# Shaping a small helical binder for MucR

The target is the transcriptional regulatory protein MucR from Alphaproteobacteria: MAEPEEGESFDSPNLMALTAGIVSNYVTNNPVPQQDLIELILDVHVALETATNNTPTVFRAPLVPAVPIKHSVTPEFIVCLEDGKKFKFLTRHLKTKFNLTPAEYRRKWGLSADYPMVAPNYAQKRAEMAKAAKLGHRKR

The starting design is a 70-residue minibinder: SDDEERRFIRALVLLILEAGFAARAGRSLRRIRRRAAAVRRRIRRAGRPRRRIRQAANLLDDIFDAYPDQ

In silico complex, binder last:
């Protein structure tokens, strides 16, 4: 059983290392607000990716969820971790914008299997309205 | 010094990228957390960290806090 030498680890540029070098040089000499730092890091990484692939990247994938996962669910809305937008019903947004099922989304972000796709206040309201509509329908 | 500050920021930005992409891929962050702890010890031994070092460290903490189970 033969394993190749470590030479293959040096065949490709390490875009992460290049990004870190560029960003560290830049911010040492240029003030960057806290909220802009992650955007700078991603912008440099995407630019290097585009340059080495000669193919433009259509979008940046966020490295950090838009809000802390612990704070993404409130009684009135759920914050989409992909883009930071608030929703009462998350499933359609995930499918439409990101082509993600709830299971894929939960796996991607390390969420529990019971992480809600409907804001808690609306989950109860929908269940109550469905019962009322069912009862009203039957009572014609 | 500026050279030392730049080296710390470089190390932290590299960890930010590695942690962010690994977390998004569902991979364990355990090794990256250990490396982050080592970098933070070096920063503490060098003295009080400058604002830019603190900014990068805070961003790395945001990633770790977002993925506590990894």
């Amino acid at each position: 059983m033969a394993e190749p030498e470590e030479g293959e680890s040096f065949d490709s540029p390490n875009l992460m290392a290049l990004t870190a070098g560029i960003v560290s040089n830049y911010v040492t000499n240029n003030p960057v607000p806290q909220q802009d730092l992650i955007e700078l890091i991603l912008d440099v990484h995407v630019a290097l990716e585009t340059a080495t692939n000669n193919t433009p990247t259509v979008f940046r994938a966020p490295l950090v969820p838009a809000v802390p996962i612990k704070h993404s669910v409130t009684p009135e809305f759920i914050v989409c971790l992909e883009d930071g937008k608030k929703f009462k019903f998350l499933t359609r947004h995930l499918k439409t914008k990101f082509n993600l099922t709830p299971a894929e989304y939960r796996r991607k972000w390390g969420l529990s299997a019971d992480y809600p796709m409907v804001a808690p206040n609306y989950a109860q309201k929908r269940a109550e309205m469905a019962k009322a509509a069912k009862l009203g329908h039957r009572k014609r | 010094s500026d050279d030392e500050e730049r080296r710390f920021i470089r190390a932290l930005v590299l960890l930010i990228l590695e942690a962010g992409f690994a977390a998004r891929a569902g991979r364990s962050l355990r090794r990256i957390r250990r490396r982050a702890a080592a970098v933070r010890r070096r920063i503490r031994r060098a003295g009080r960290p400058r604002r830019r070092i603190r900014q990068a460290a805070n961003l790395l903490d945001d990633i770790f806090d977002a993925y506590p189970d990894q």

Let's begin with the site, which is mostly helical. Binder helix 1 lies along the target from M16 to V27 and also reaches target I41 and H45. Binder helix 3 meets the target around Q34, L37 and I38. Every structure and outcome here is a computed prediction, untested by experiment.

## Along helices 1 and 3

The F21S variant, modelled with the target, is seemingly no different as a binder. Binder F21 rests against target M16, H45 and L63, whereas serine only grazes M16. Binder I63 picks up target L63, which may compensate. The starting design remains the running best.

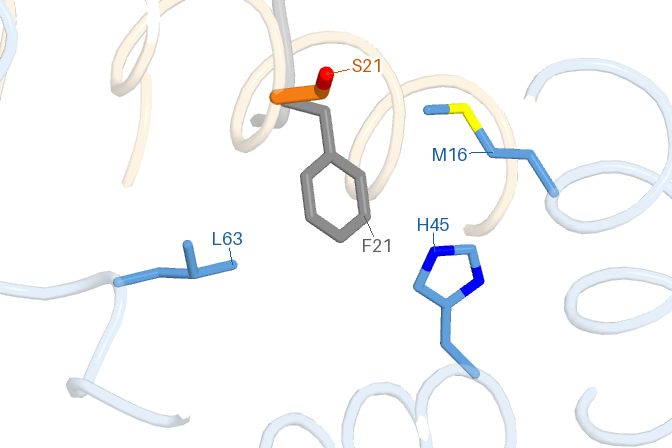
F21S near target M16, H45 and L63, with the old side chain gray, the new one orange and target residues blue. In every panel, a dashed line is a polar contact in that particular model; some don't hold up in repeat predictions, and the text doesn't count them.

Modelling places A56G/L59M far below the running best. Binder A56 only brushes target L37, while binder L59 sits against target L37 and I38. After the changes, the binder cannot be placed with confidence. Glycine may loosen helix 3, or methionine may fit poorly; we cannot separate the two.

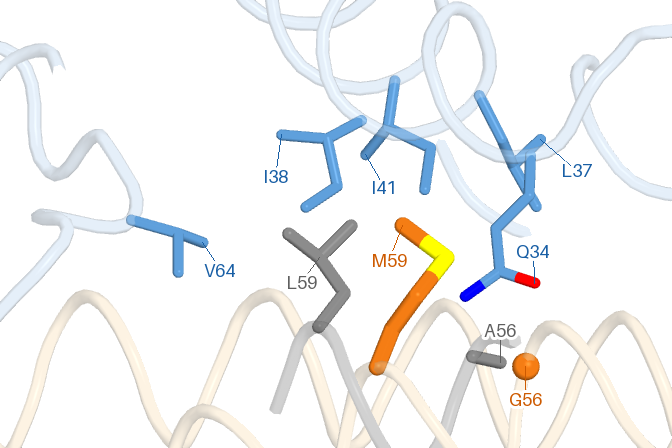
A56G/L59M near target Q34, L37, I38 and I41.

Here R52T raises predicted binding. The arginine hydrogen-bonds to the backbone of target V27 and leans on target T28; threonine simply packs against V27. The backbone of binder Q55 also loses its hydrogen bond to target Q34. Perhaps a compact side chain suits this spot because it costs less to hold still than a long, flexible one. We carry R52T forward.

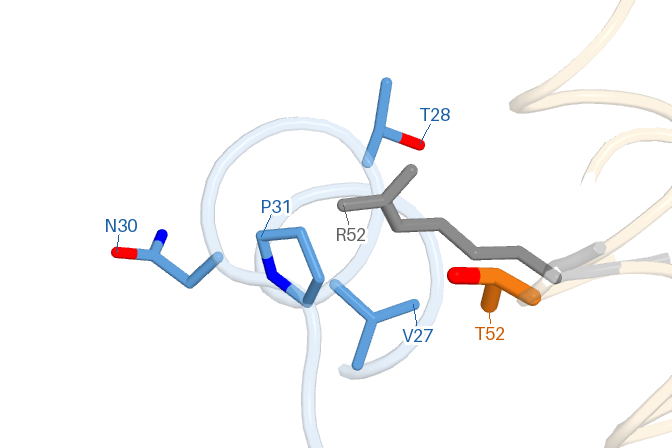
R52T near target V27, T28, N30 and P31.

For R24F, predicted binding is far lower. Binder R24 only skims target R60, A61 and P62, yet with phenylalanine no reliable complex emerges. Such light contacts do not explain so large a loss.

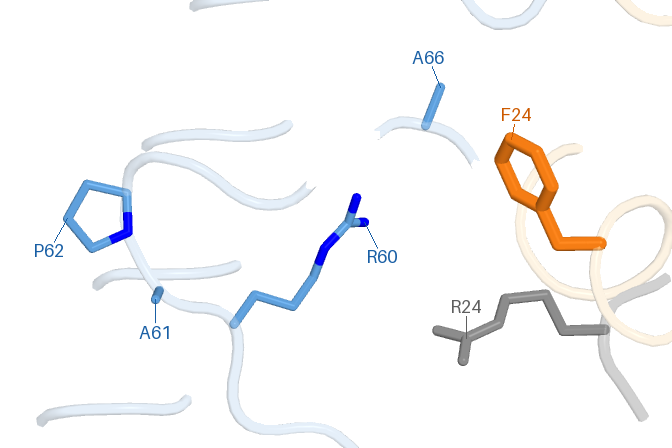
R24F near target R60, A61 and P62.

Variant R10E is predicted to enhance affinity. Both side chains lie against target A20 and G21, so the contacts offer no explanation. One possibility is that reversing a charge eases repulsion within this arginine-rich binder. R10E joins R52T in the running best.

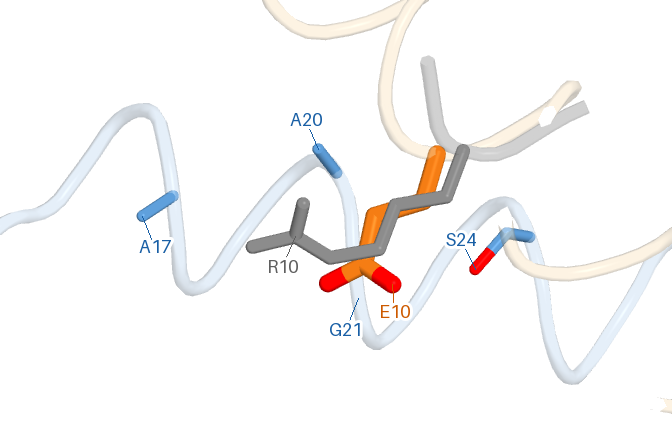
R10E near target A17, A20, G21 and S24.

## The nonpolar face of helix 1 and its neighbours

The L17F/F21L variant, modelled in the complex, is seemingly a far weaker binder. Binder L17 nestles among target M16, T19, I41 and H45, and binder F21 shares M16 and H45. The candidate has no dependable placement. Since position 21 tolerates serine, we might suspect crowding by the new ring at 17, but neither change is tested alone.

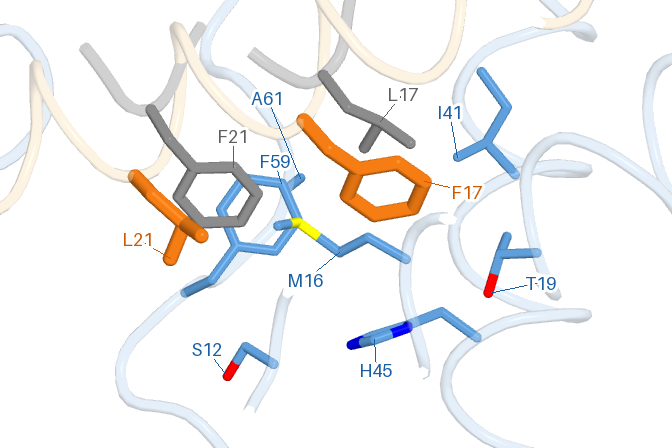
L17F/F21L near target M16, T19, I41 and H45.

The prediction for I9V/G20L places it above the running best. At binder position 9, valine keeps target S24 but gives up V27. At binder position 20, glycine has no lasting partner, while leucine reaches target F59, plausibly burying part of that aromatic ring.

Elsewhere, binder F21 also gains target F59, binder E5 meets target T28, and the Q55 backbone bond returns. Binder L59 and A66 let go of target Q34 and P65, respectively. We cannot divide the credit, and both changes go forward.

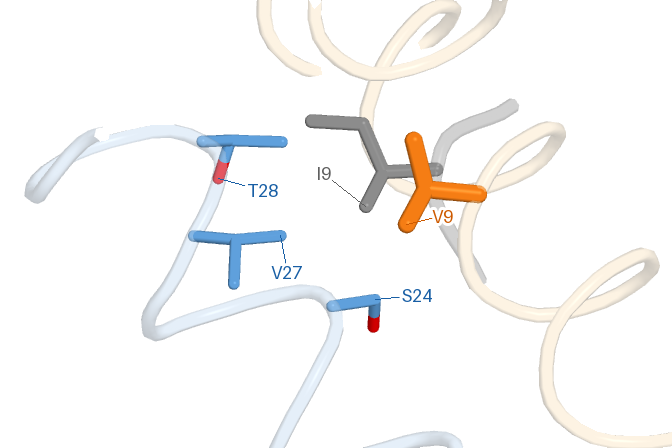
I9V near target S24, V27 and T28.

Here R24Q/L59I keeps predicted binding about steady. Binder R24 now lies against target T57 and F59; glutamine meets target L63 instead. At binder position 59, isoleucine keeps target L37 and I38 and adds Q34, consistent with one branched nonpolar residue standing in for another. Target Q34 trades its hydrogen bond with the binder's Q55 backbone for one with binder N58, and binder V13 loses target V23. These exchanges may cancel out. Neither change is kept.

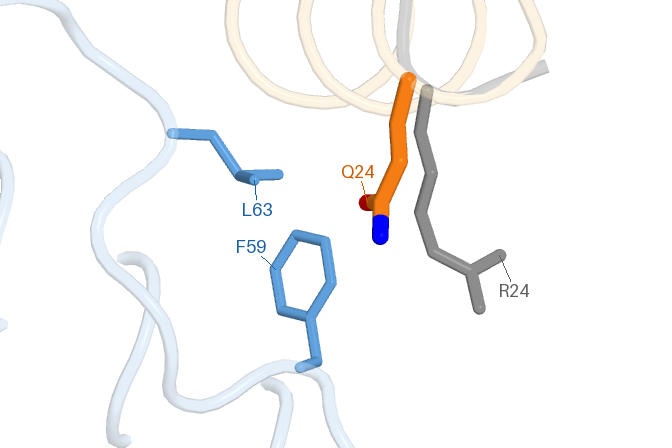
R24Q near target F59 and L63, with the old binder laid onto the new pose.

For L20Q/Q55D, computed binding is lower. Binder position 20 exchanges its packing on target F59 for glancing contact with target P62, L63 and V64. At binder position 55, aspartate still touches target Q34 but loses the hydrogen bonds to Q34 and the target's V32 backbone. Both changes could matter: glutamine is more polar than leucine, and charged aspartate cannot donate a side-chain hydrogen bond to a backbone carbonyl.

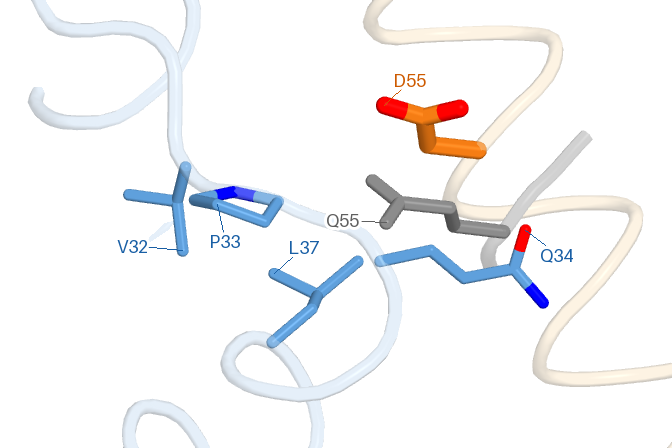
Q55D near target V32, P33, Q34 and L37.

## The rim of the interface and beyond

Variant Y67F is predicted to lower affinity sharply. Binder Y67, in the closing loop, rests on target P62; phenylalanine finds no consistent partner. The binder shifts, separating its F21 from target F59 and breaking its Q55 backbone bond to target Q34. Only a hydroxyl is removed, so that group may help position the loop, although no hydrogen bond from it to the target is seen.

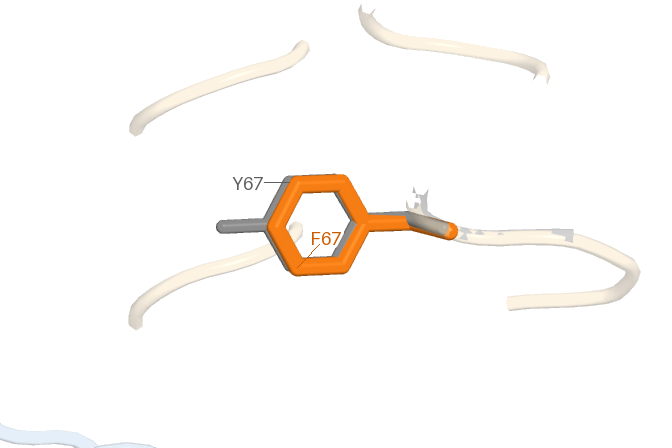
Y67F, with the old binder laid onto the new pose and no target residue close enough to draw.

The modelled A36G variant seemingly binds about as well as the running best. This position is in binder helix 2, where neither residue holds contact with the target. Glycine often destabilizes helices, but any cost goes unnoticed here. We keep alanine.

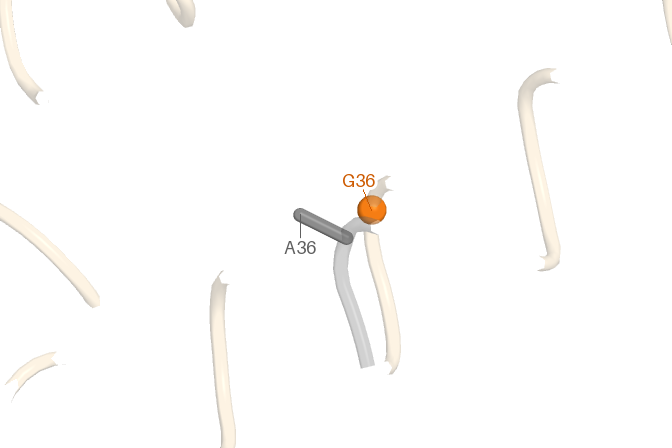
A36G, with no target residue close enough to draw.

Modelling puts R6E roughly level with the running best. Early in binder helix 1, arginine and glutamate both lie against target S24 and N25 and hydrogen-bond to N25. An asparagine amide can donate and accept hydrogen bonds, which may be why either charge serves. R6 stays.

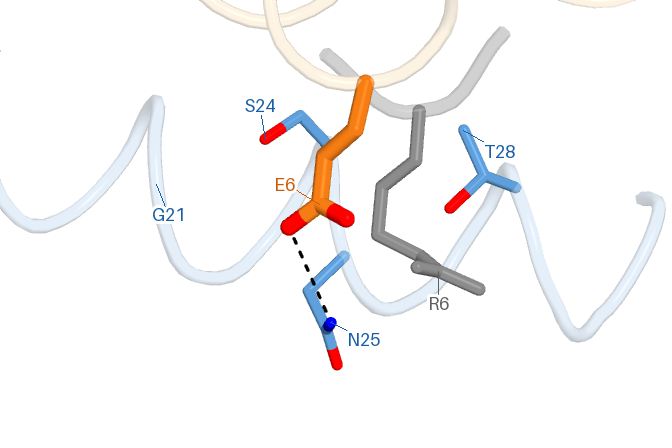
R6E near target G21, S24, N25 and T28.

Here N58E leaves expected binding about where it is. From binder helix 3, both asparagine and glutamate merely brush target Q34, so the added charge probably has little to act on. The change is not retained.

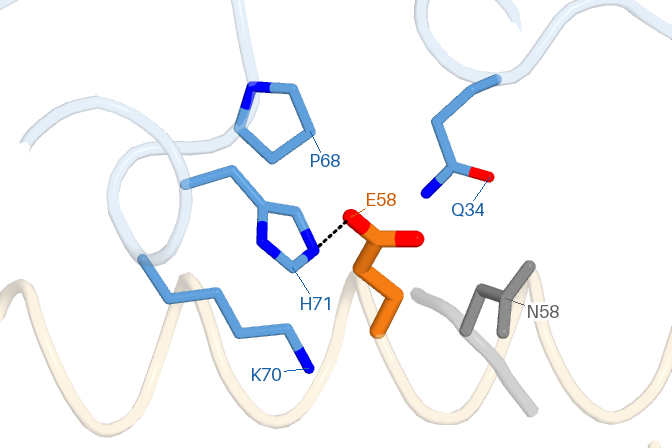
N58E near target Q34, P68, K70 and H71.

## Around target S24 and V27

For V13Y/I16A, predicted binding is lower. In binder helix 1, V13 fits against target A20, V23 and I41; tyrosine keeps these and extends to target S24 and V27. Binder I16 also covers target I41, a contact alanine loses. The binder moves, its E5 leaves target T28, and its Q55 packs against target L37 instead of Q34. The large ring may wedge the helix aside, or the missing isoleucine may leave a gap.

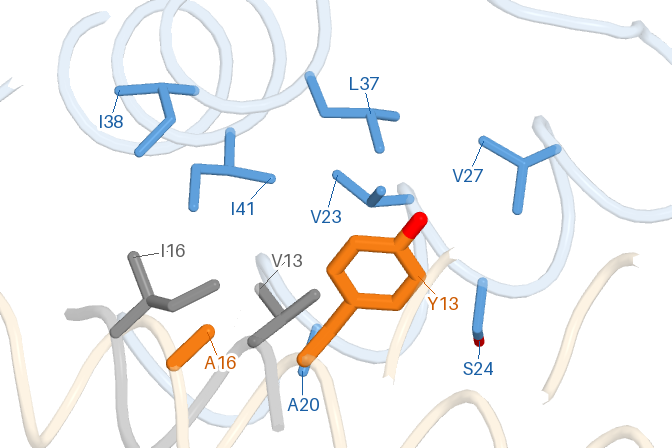
V13Y/I16A near target A20, V23, S24, V27 and I41.

Variant V9R/T52H is computed to be strongly affinity-lowering. In the running best, binder V9 sits on target S24, and binder T52 lightly touches target V27 and T28. The candidate yields no trustworthy arrangement. Both changes put larger side chains beside the same stretch of target helix, so crowding by either is plausible.

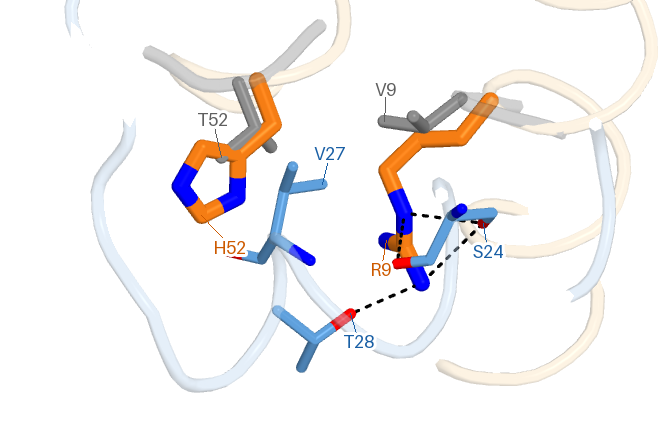
V9R/T52H near target S24, V27 and T28.

The prediction for V9L places it below the running best. Leucine keeps target S24 and adds V27, and binder L20 gains target L63. However, binder E5 loses target T28, and the binder's Q55 backbone loses its bond to target Q34. This single change suggests that a longer side chain at position 9 disturbs how the binder sits, even while it touches more of the target.

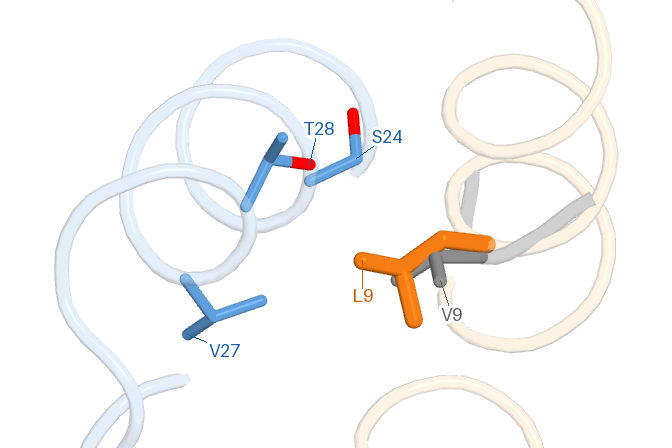
V9L near target S24, V27 and T28, with the old binder laid onto the new pose.

## The whole interface

The overall best design carries I9V/R10E/G20L/R52T. Its modelled interface is confident, and it is predicted to bind far better than the start.

Its sequence is: SDDEERRFVEALVLLILEALFAARAGRSLRRIRRRAAAVRRRIRRAGRPRRTIRQAANLLDDIFDAYPDQ

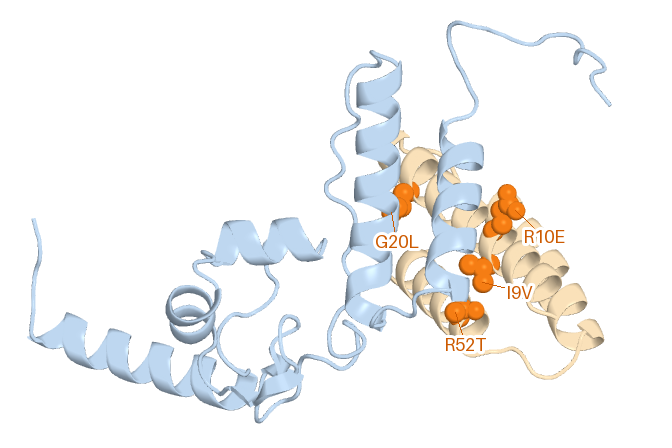
The final complex, with the target pale blue, the binder pale orange and side chains that differ from the start as orange spheres.

So what does MucR want from a binder? The predictions favor a nonpolar face on helix 1. Binder V13, I16 and L17 gather around target I41, binder L14 and L17 cover target M16, and binder L20 reaches target F59. Near target S24 and V27, they favor compact side chains: valine at binder position 9 and threonine at 52. Glutamate is preferred to arginine at binder position 10.

On helix 3, the favored design keeps Q55, hydrogen-bonded to target V32 and Q34, and a branched nonpolar residue at 59 against target L37 and I38. Binder positions 6, 21, 36 and 58 tolerate the single changes tried.

The predictions argue against phenylalanine at binder positions 24 and 67, and against leucine at 9. More tentatively, because those changes come in pairs, they discourage extra bulk at 13, 17 and 52, arginine at 9, trimming 16 or 56, a polar residue at 20, aspartate at 55 and methionine at 59.